Engineer: The target is the flagellar secretion chaperone FliS, from Alphaproteobacteria. The site mixes greasy helical surfaces with charged side chains and loops, so a binder has to cover hydrocarbon without stranding polar groups away from water.

The target sequence is MNAHVHQRAAAAYGQAAQTIPPLRQIVMLYDGAILRLQEAKRAIAENRIEDRHRAVSKAAAIIDALHGCLDFERGGEVATHLDRFYTYVSFRMRLIDVRNDPSICDELIARLGEMRGSWAAIENSEPAATG

The starting design, an 80-residue minibinder, is MTEEEIEKFLKSEEFKEYSKEGLKALKLYDEIIESGKEDEEENKKKLKKAQRPIVLFAYKSLLSGSLEISEIYNKYVEND

Computed backbone of the complex, before any changes:
Amino acid sequence: MNAHVHQRAAAAYGQAAQTIPPLRQIVMLYDGAILRLQEAKRAIAENRIEDRHRAVSKAAAIIDALHGCLDFERGGEVATHLDRFYTYVSFRMRLIDVRNDPSICDELIARLGEMRGSWAAIENSEPAATG
Amino acid sequence: MTEEEIEKFLKSEEFKEYSKEGLKALKLYDEIIESGKEDEEENKKKLKKAQRPIVLFAYKSLLSGSLEISEIYNKYVEND
Repeated sequence: MNAHVHQRAAAAYGQAAQTIPPLRQIVMLYDGAILRLQEAKRAIAENRIEDRHRAVSKAAAIIDALHGCLDFERGGEVATHLDRFYTYVSFRMRLIDVRNDPSICDELIARLGEMRGSWAAIENSEPAATG
Repeated sequence: MTEEEIEKFLKSEEFKEYSKEGLKALKLYDEIIESGKEDEEENKKKLKKAQRPIVLFAYKSLLSGSLEISEIYNKYVEND
């Protein structure tokens, strides 16, 4: 019954997302990963192990997707630099589950926040990249 | 951007300048890390400052790389 409405809404949703500048989208993805790590920390404090795992998995998926976006051919050694950052973050995220350790959440919230700040800073100094 | 506009940008003096500044900043970043003194407050500030041209060049290389940031955004943000 509502397949046409869902299809049109999904298409409009996708079109709106495609008009948001990619730099803004990167910043929002970082915010999403940080939110999930904050959720994981709360789940640890409340002894909600499945919720911790779900939150960590969502954060890791965001980071893995950003990691996969790197262009090593055009970005060269700069892409390698970011590759090392994402590799480190992904490794530490897995240890949240292994150790049930909220301090790793704090570490990664801080590290992702610093990198987010760098992306946000160039957003403020760049004209909108959308045409 | 059209594929033609992207190719022209990649060959532009503007893109070459982003690359030059990004790689210069990365060299400074790596020197500080190799020194083992990254925890000193002055060096923390230098690392943070160097990160800006690094991510700027990375961003410019992504726009030209046909990367599907919007697909990732739709998948992981639209549920929030």

What does Y29S do in the binder's second helix?

Analyst: It ranks far lower than the start. All structures and binding effects here are computed predictions rather than measurements. Binder Y29 rests against target H81, and with serine the complex has no reliably predicted arrangement. Serine is probably too short to replace the ring's contact. The start remains the reference, meaning the best design so far, on which each mutant is built and against which it is judged.

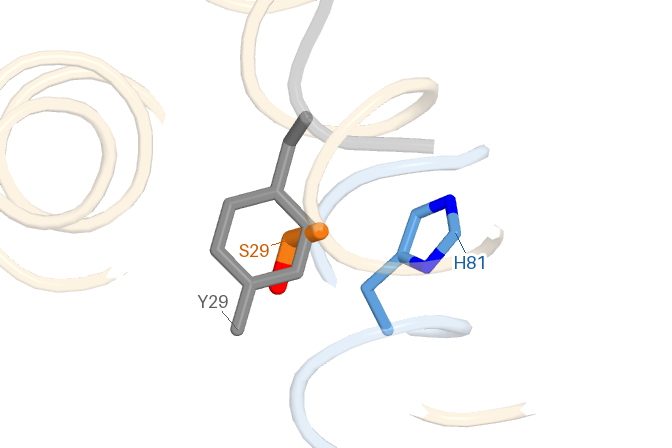
Y29S is shown beside target H81, with the old side chain gray, the new one orange and target residues blue. The close-ups each come from a single predicted structure, whose polar contacts are dashed; a bond that most other predictions lack is treated as absent in the text.

Engineer: What about Q51R, in the third helix?

Analyst: Predicted binding is much weaker. Binder Q51 hydrogen bonds to target H81 while lying against M115 and S118, and the mutant cannot be placed with confidence. Glutamine can both donate and accept hydrogen bonds, whereas arginine is longer, charged and only donates, which may suit this spot poorly.

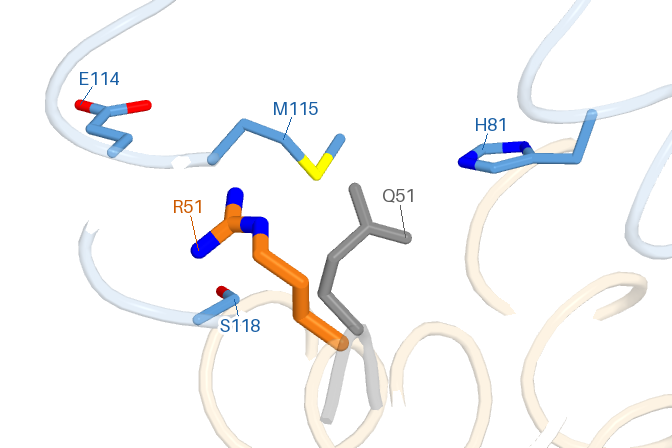
Q51R is shown with target H81, E114, M115 and S118.

Engineer: And S66I, in the fourth helix?

Analyst: Predicted affinity falls sharply. Binder S66 only grazes target R74, and the mutant has no dependable pose, so the contacts don't explain the loss. A bulky, branched residue might crowd the beginning of this helix.

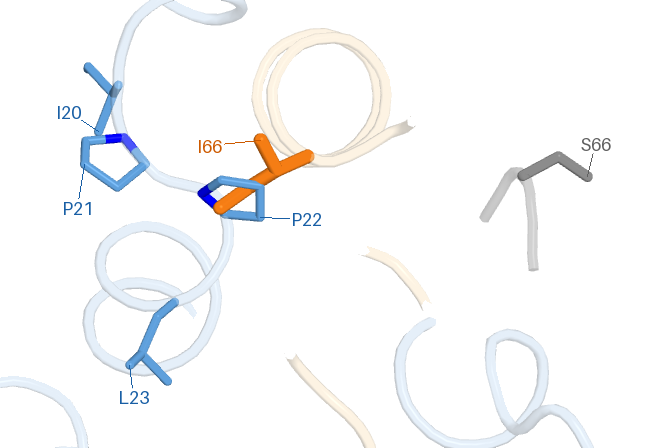
S66I is laid onto the reference pose, with target I20, P21, P22 and L23.

Engineer: How does Y73T fare, further along that helix?

Analyst: It ranks far lower. Binder Y73 spreads across target A17, I20, Q25 and M28, and no convincing complex emerges with threonine. A short side chain presumably cannot span this largely nonpolar patch.

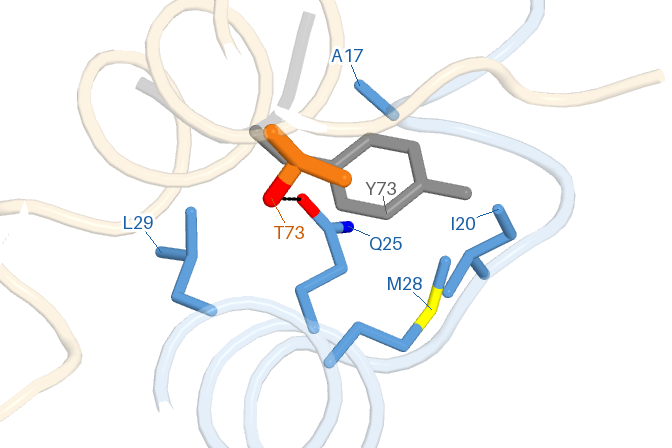
Y73T is shown with target A17, I20, Q25, M28 and L29.

Engineer: What happens with L10F, in the first helix?

Analyst: Predicted binding is improved, and this mutant becomes the reference. Binder F10 lies against target R74, as the leucine does, and binder F15 now meets that arginine too. Aromatic faces pair well with arginine's flat, charged end, which could explain the gain. Elsewhere, binder I69 loses contact with target Q25, and binder I72 with target C69.

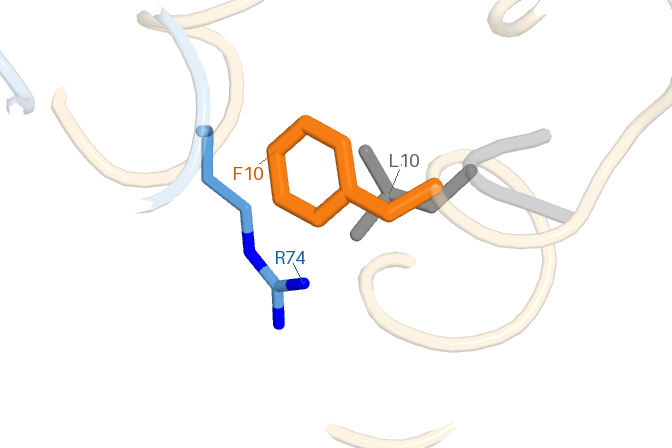
L10F is shown beside target R74.

Engineer: With F10 in place, what does L62M do in the third helix?

Analyst: Predicted affinity rises, so M62 joins F10 in the reference. Binder L62 touches target L70, while methionine reaches both L70 and C69. Its longer, unbranched chain probably follows the surface better while keeping the contact hydrophobic.

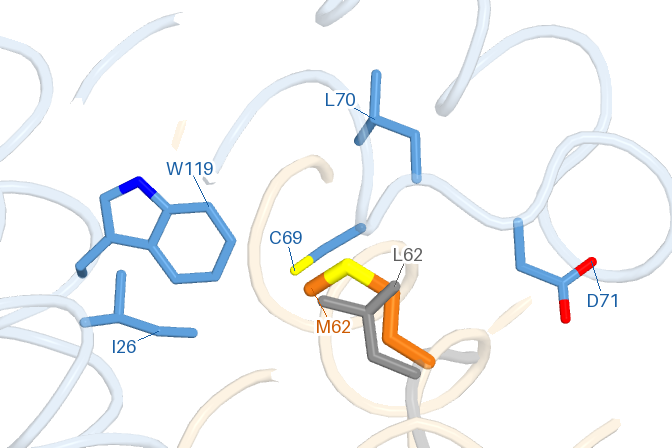
L62M is shown with target I26, C69, L70, D71 and W119.

Engineer: And E78L, near the end of the fourth helix?

Analyst: Predicted binding is essentially unchanged, and the reference keeps E78. That glutamate has no consistent partner on the target, and leucine merely brushes target A17. Such a glancing contact likely buries too little surface to matter.

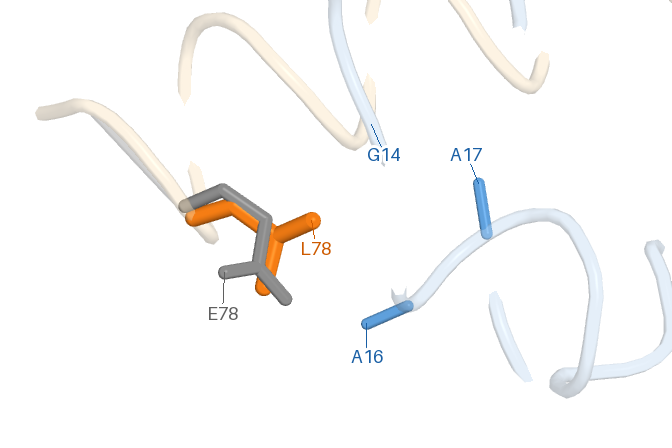
E78L is shown with the old binder laid onto the new pose, near target G14, A16 and A17.

Engineer: What does I54K do, in the third helix?

Analyst: It is expected to hurt badly. Binder I54 sits against target V78 and H81, and the lysine mutant has no trustworthy placement. The likely cost is losing a fitted hydrocarbon surface and putting a charge where water has limited access.

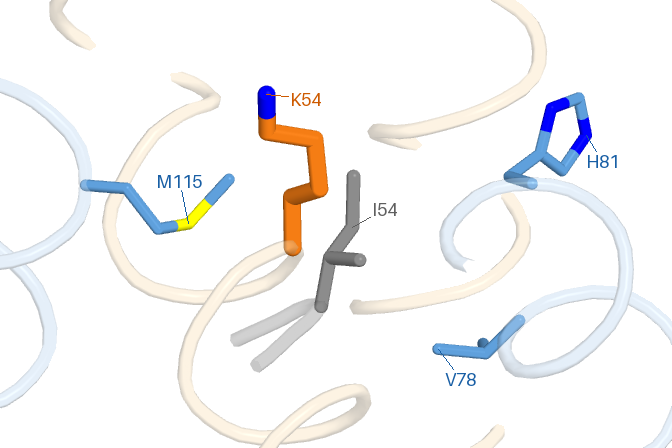
I54K is shown with target V78, H81 and M115.

Engineer: How about S61K, in the same helix?

Analyst: Predicted binding is greatly reduced. Binder S61 lies against target R74, and with lysine the binding arrangement becomes uncertain. Extra length could crowd the target's loop, and a positive charge beside arginine could add repulsion. This mutant alone cannot separate the two.

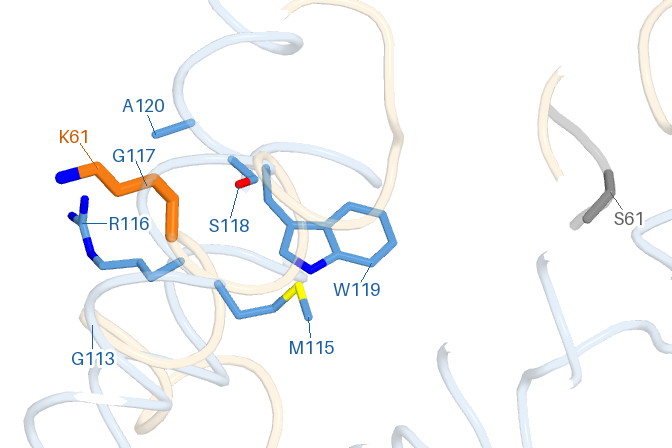
S61K is laid onto the reference pose, with target residues including M115, R116, S118 and W119.

Engineer: Back at binder position 73, what does Y73F give?

Analyst: It ranks about level with the reference, so Y73 stays. Phenylalanine keeps the tyrosine's contacts with target I20, Q25 and M28 and adds L29. Taken with the threonine result, this suggests that the ring does the useful work and the hydroxyl is dispensable.

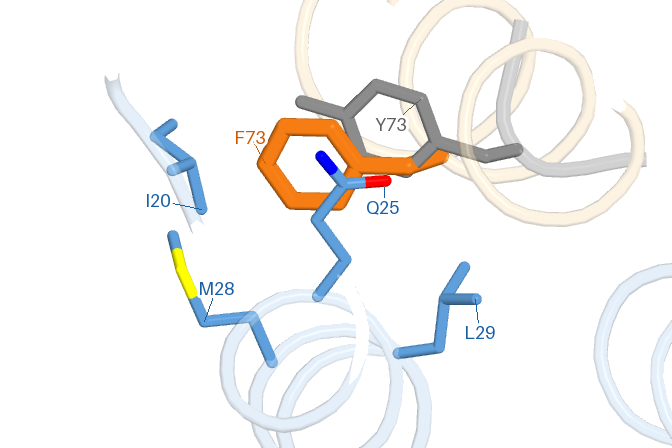
Y73F is shown with target I20, Q25, M28 and L29.

Engineer: What about S61Q?

Analyst: Predicted binding is far weaker. Glutamine keeps the serine's contact with target R74 and adds G75, while binder E78 picks up target Y13. However, binder I54 loses target V78, and binder M62 loses target C69 and L70. Glutamine is neutral, so charge alone cannot explain both mutants at this position. A longer side chain seems to push the binder off its neighboring hydrophobic contacts.

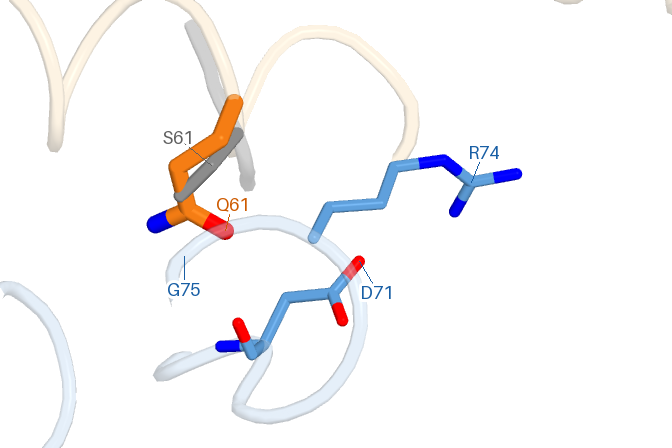
S61Q is shown with target D71, R74 and G75.

Engineer: And Y73L?

Analyst: That mutant ranks lower. Leucine holds on to target Q25 and M28 and adds L29, but lacks the tyrosine's contact with I20. Binder V77 also loses target M28, although binder I69 regains target Q25. Leucine apparently covers part of the patch, doing better than threonine, while only the aromatic rings are seen to reach I20.

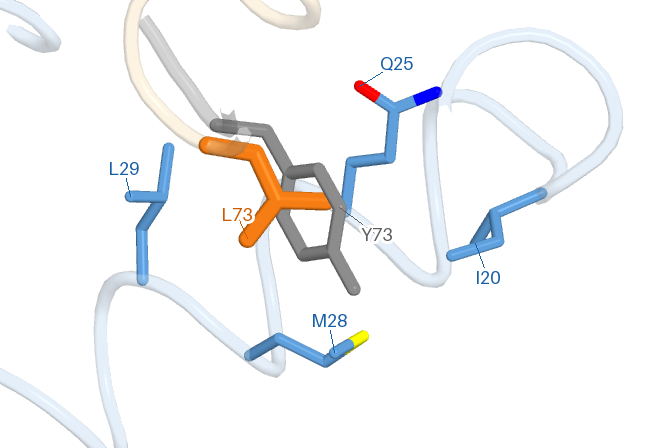
Y73L is shown with target I20, Q25, M28 and L29.

Engineer: What does the neighboring mutation I72L do?

Analyst: Predicted affinity stays about the same, and I72 is retained. Either side chain nestles against target L29 and A65. The two have the same size and similar greasiness, and this spot appears indifferent to where the chain branches.

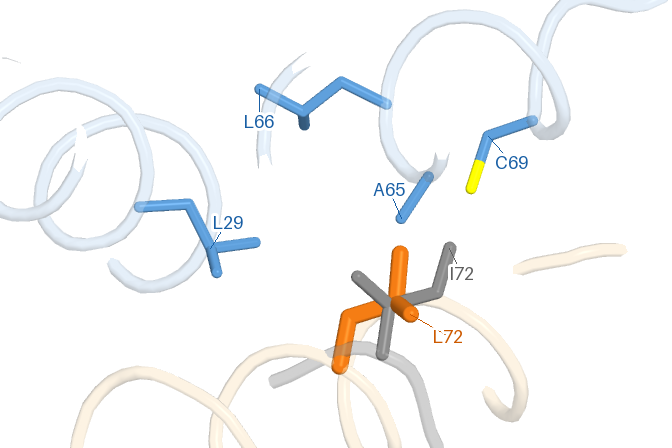
I72L is shown with target L29, A65, L66 and C69.

Engineer: How does G65S fare, in the loop between the third and fourth helices?

Analyst: Predicted binding is stronger, making L10F+L62M+G65S the reference. Binder G65 has no persistent target contact, whereas serine hydrogen bonds to the backbone of target C69. Binder Y59 also gains a hydrogen bond to the backbone of target L23, and binder I69 gains contact with target C69, while binder S70 loses its bond to target Q25. Serine may both anchor the loop and limit its flexibility, helping the flanking helices settle.

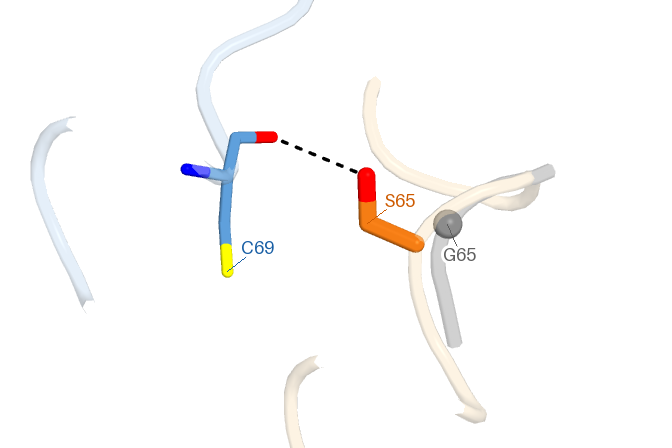
G65S is shown beside target C69.

Engineer: On that background, what does S61R do?

Analyst: Predicted affinity drops steeply. Where serine fits against target R74, arginine leaves the binder without a credible pose. Like charges may repel, but the feature shared with lysine and glutamine is length, so lack of room is the simplest inference.

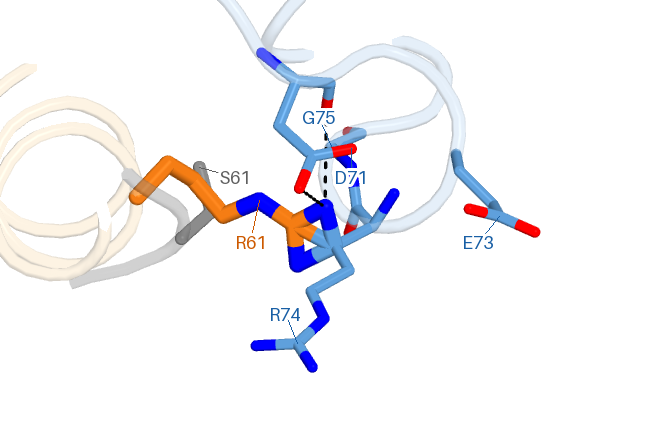
S61R is shown with target D71, E73, R74 and G75.

Engineer: What about F57L, in the third helix?

Analyst: It is expected to hurt, so F57 stays. The ring covers target G75 and V78, while leucine reaches only V78. The hydrogen bond from binder S70 to target Q25 returns without making up the difference. Glycine leaves its backbone exposed, and a broad ring probably covers that surface better.

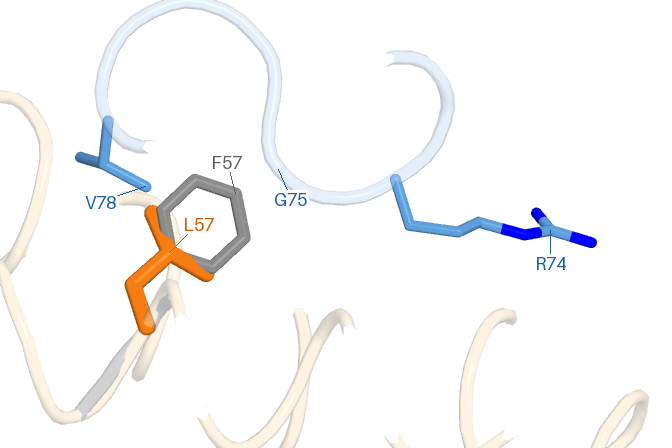
F57L is shown with target R74, G75 and V78.

Engineer: And E68K, in the fourth helix?

Analyst: Predicted binding is effectively unchanged, and the reference keeps E68. Both side chains touch target C69, and lysine adds a hydrogen bond to the backbone of target G68. That bond may simply replace one to water, bringing little net benefit.

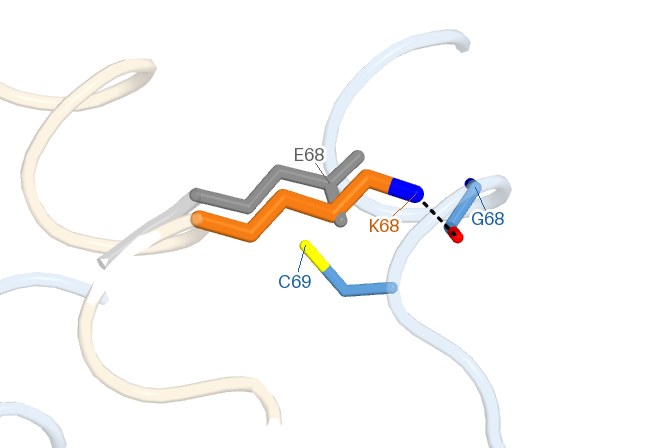
E68K is shown with target G68 and C69.

Engineer: Which design ranks highest overall?

Analyst: L10F+L62M+G65S, which ranks far higher than the start. Its interface is predicted with confidence.

Its sequence is MTEEEIEKFFKSEEFKEYSKEGLKALKLYDEIIESGKEDEEENKKKLKKAQRPIVLFAYKSMLSSSLEISEIYNKYVEND

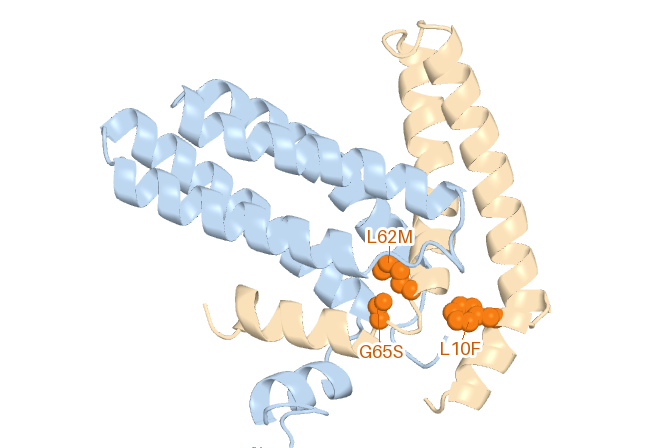
The whole final complex is shown with the target pale blue, the binder pale orange and the side chains from L10F+L62M+G65S as orange spheres.

Engineer: What does this target want from a binder?

Analyst: The predictions favor a broad hydrophobic face on the binder's third and fourth helices, with a few well-placed polar groups. Around target V78 and H81, they favor a ring at binder position 29, glutamine at 51, a nonpolar residue at 54 and an aromatic at 57. Binder position 73 does best with tyrosine or phenylalanine, while 72 accepts isoleucine or leucine. Binder V55, Y59 and Y76 add modelled packing, and salt bridges join binder K60 to target E126 and binder D80 to target R36 and K58, though no mutant tests their importance.

Along the target stretch from C69 to R74, the preferred binder residues are phenylalanine at 10, flexible methionine at 62 and hydrogen-bonding serine at 65. The predictions argue against long side chains at binder position 61, isoleucine at 66, positive residues at 51 or 54, and trading the interface rings for smaller groups. An added contact at 68 or 78 is not in itself expected to strengthen binding.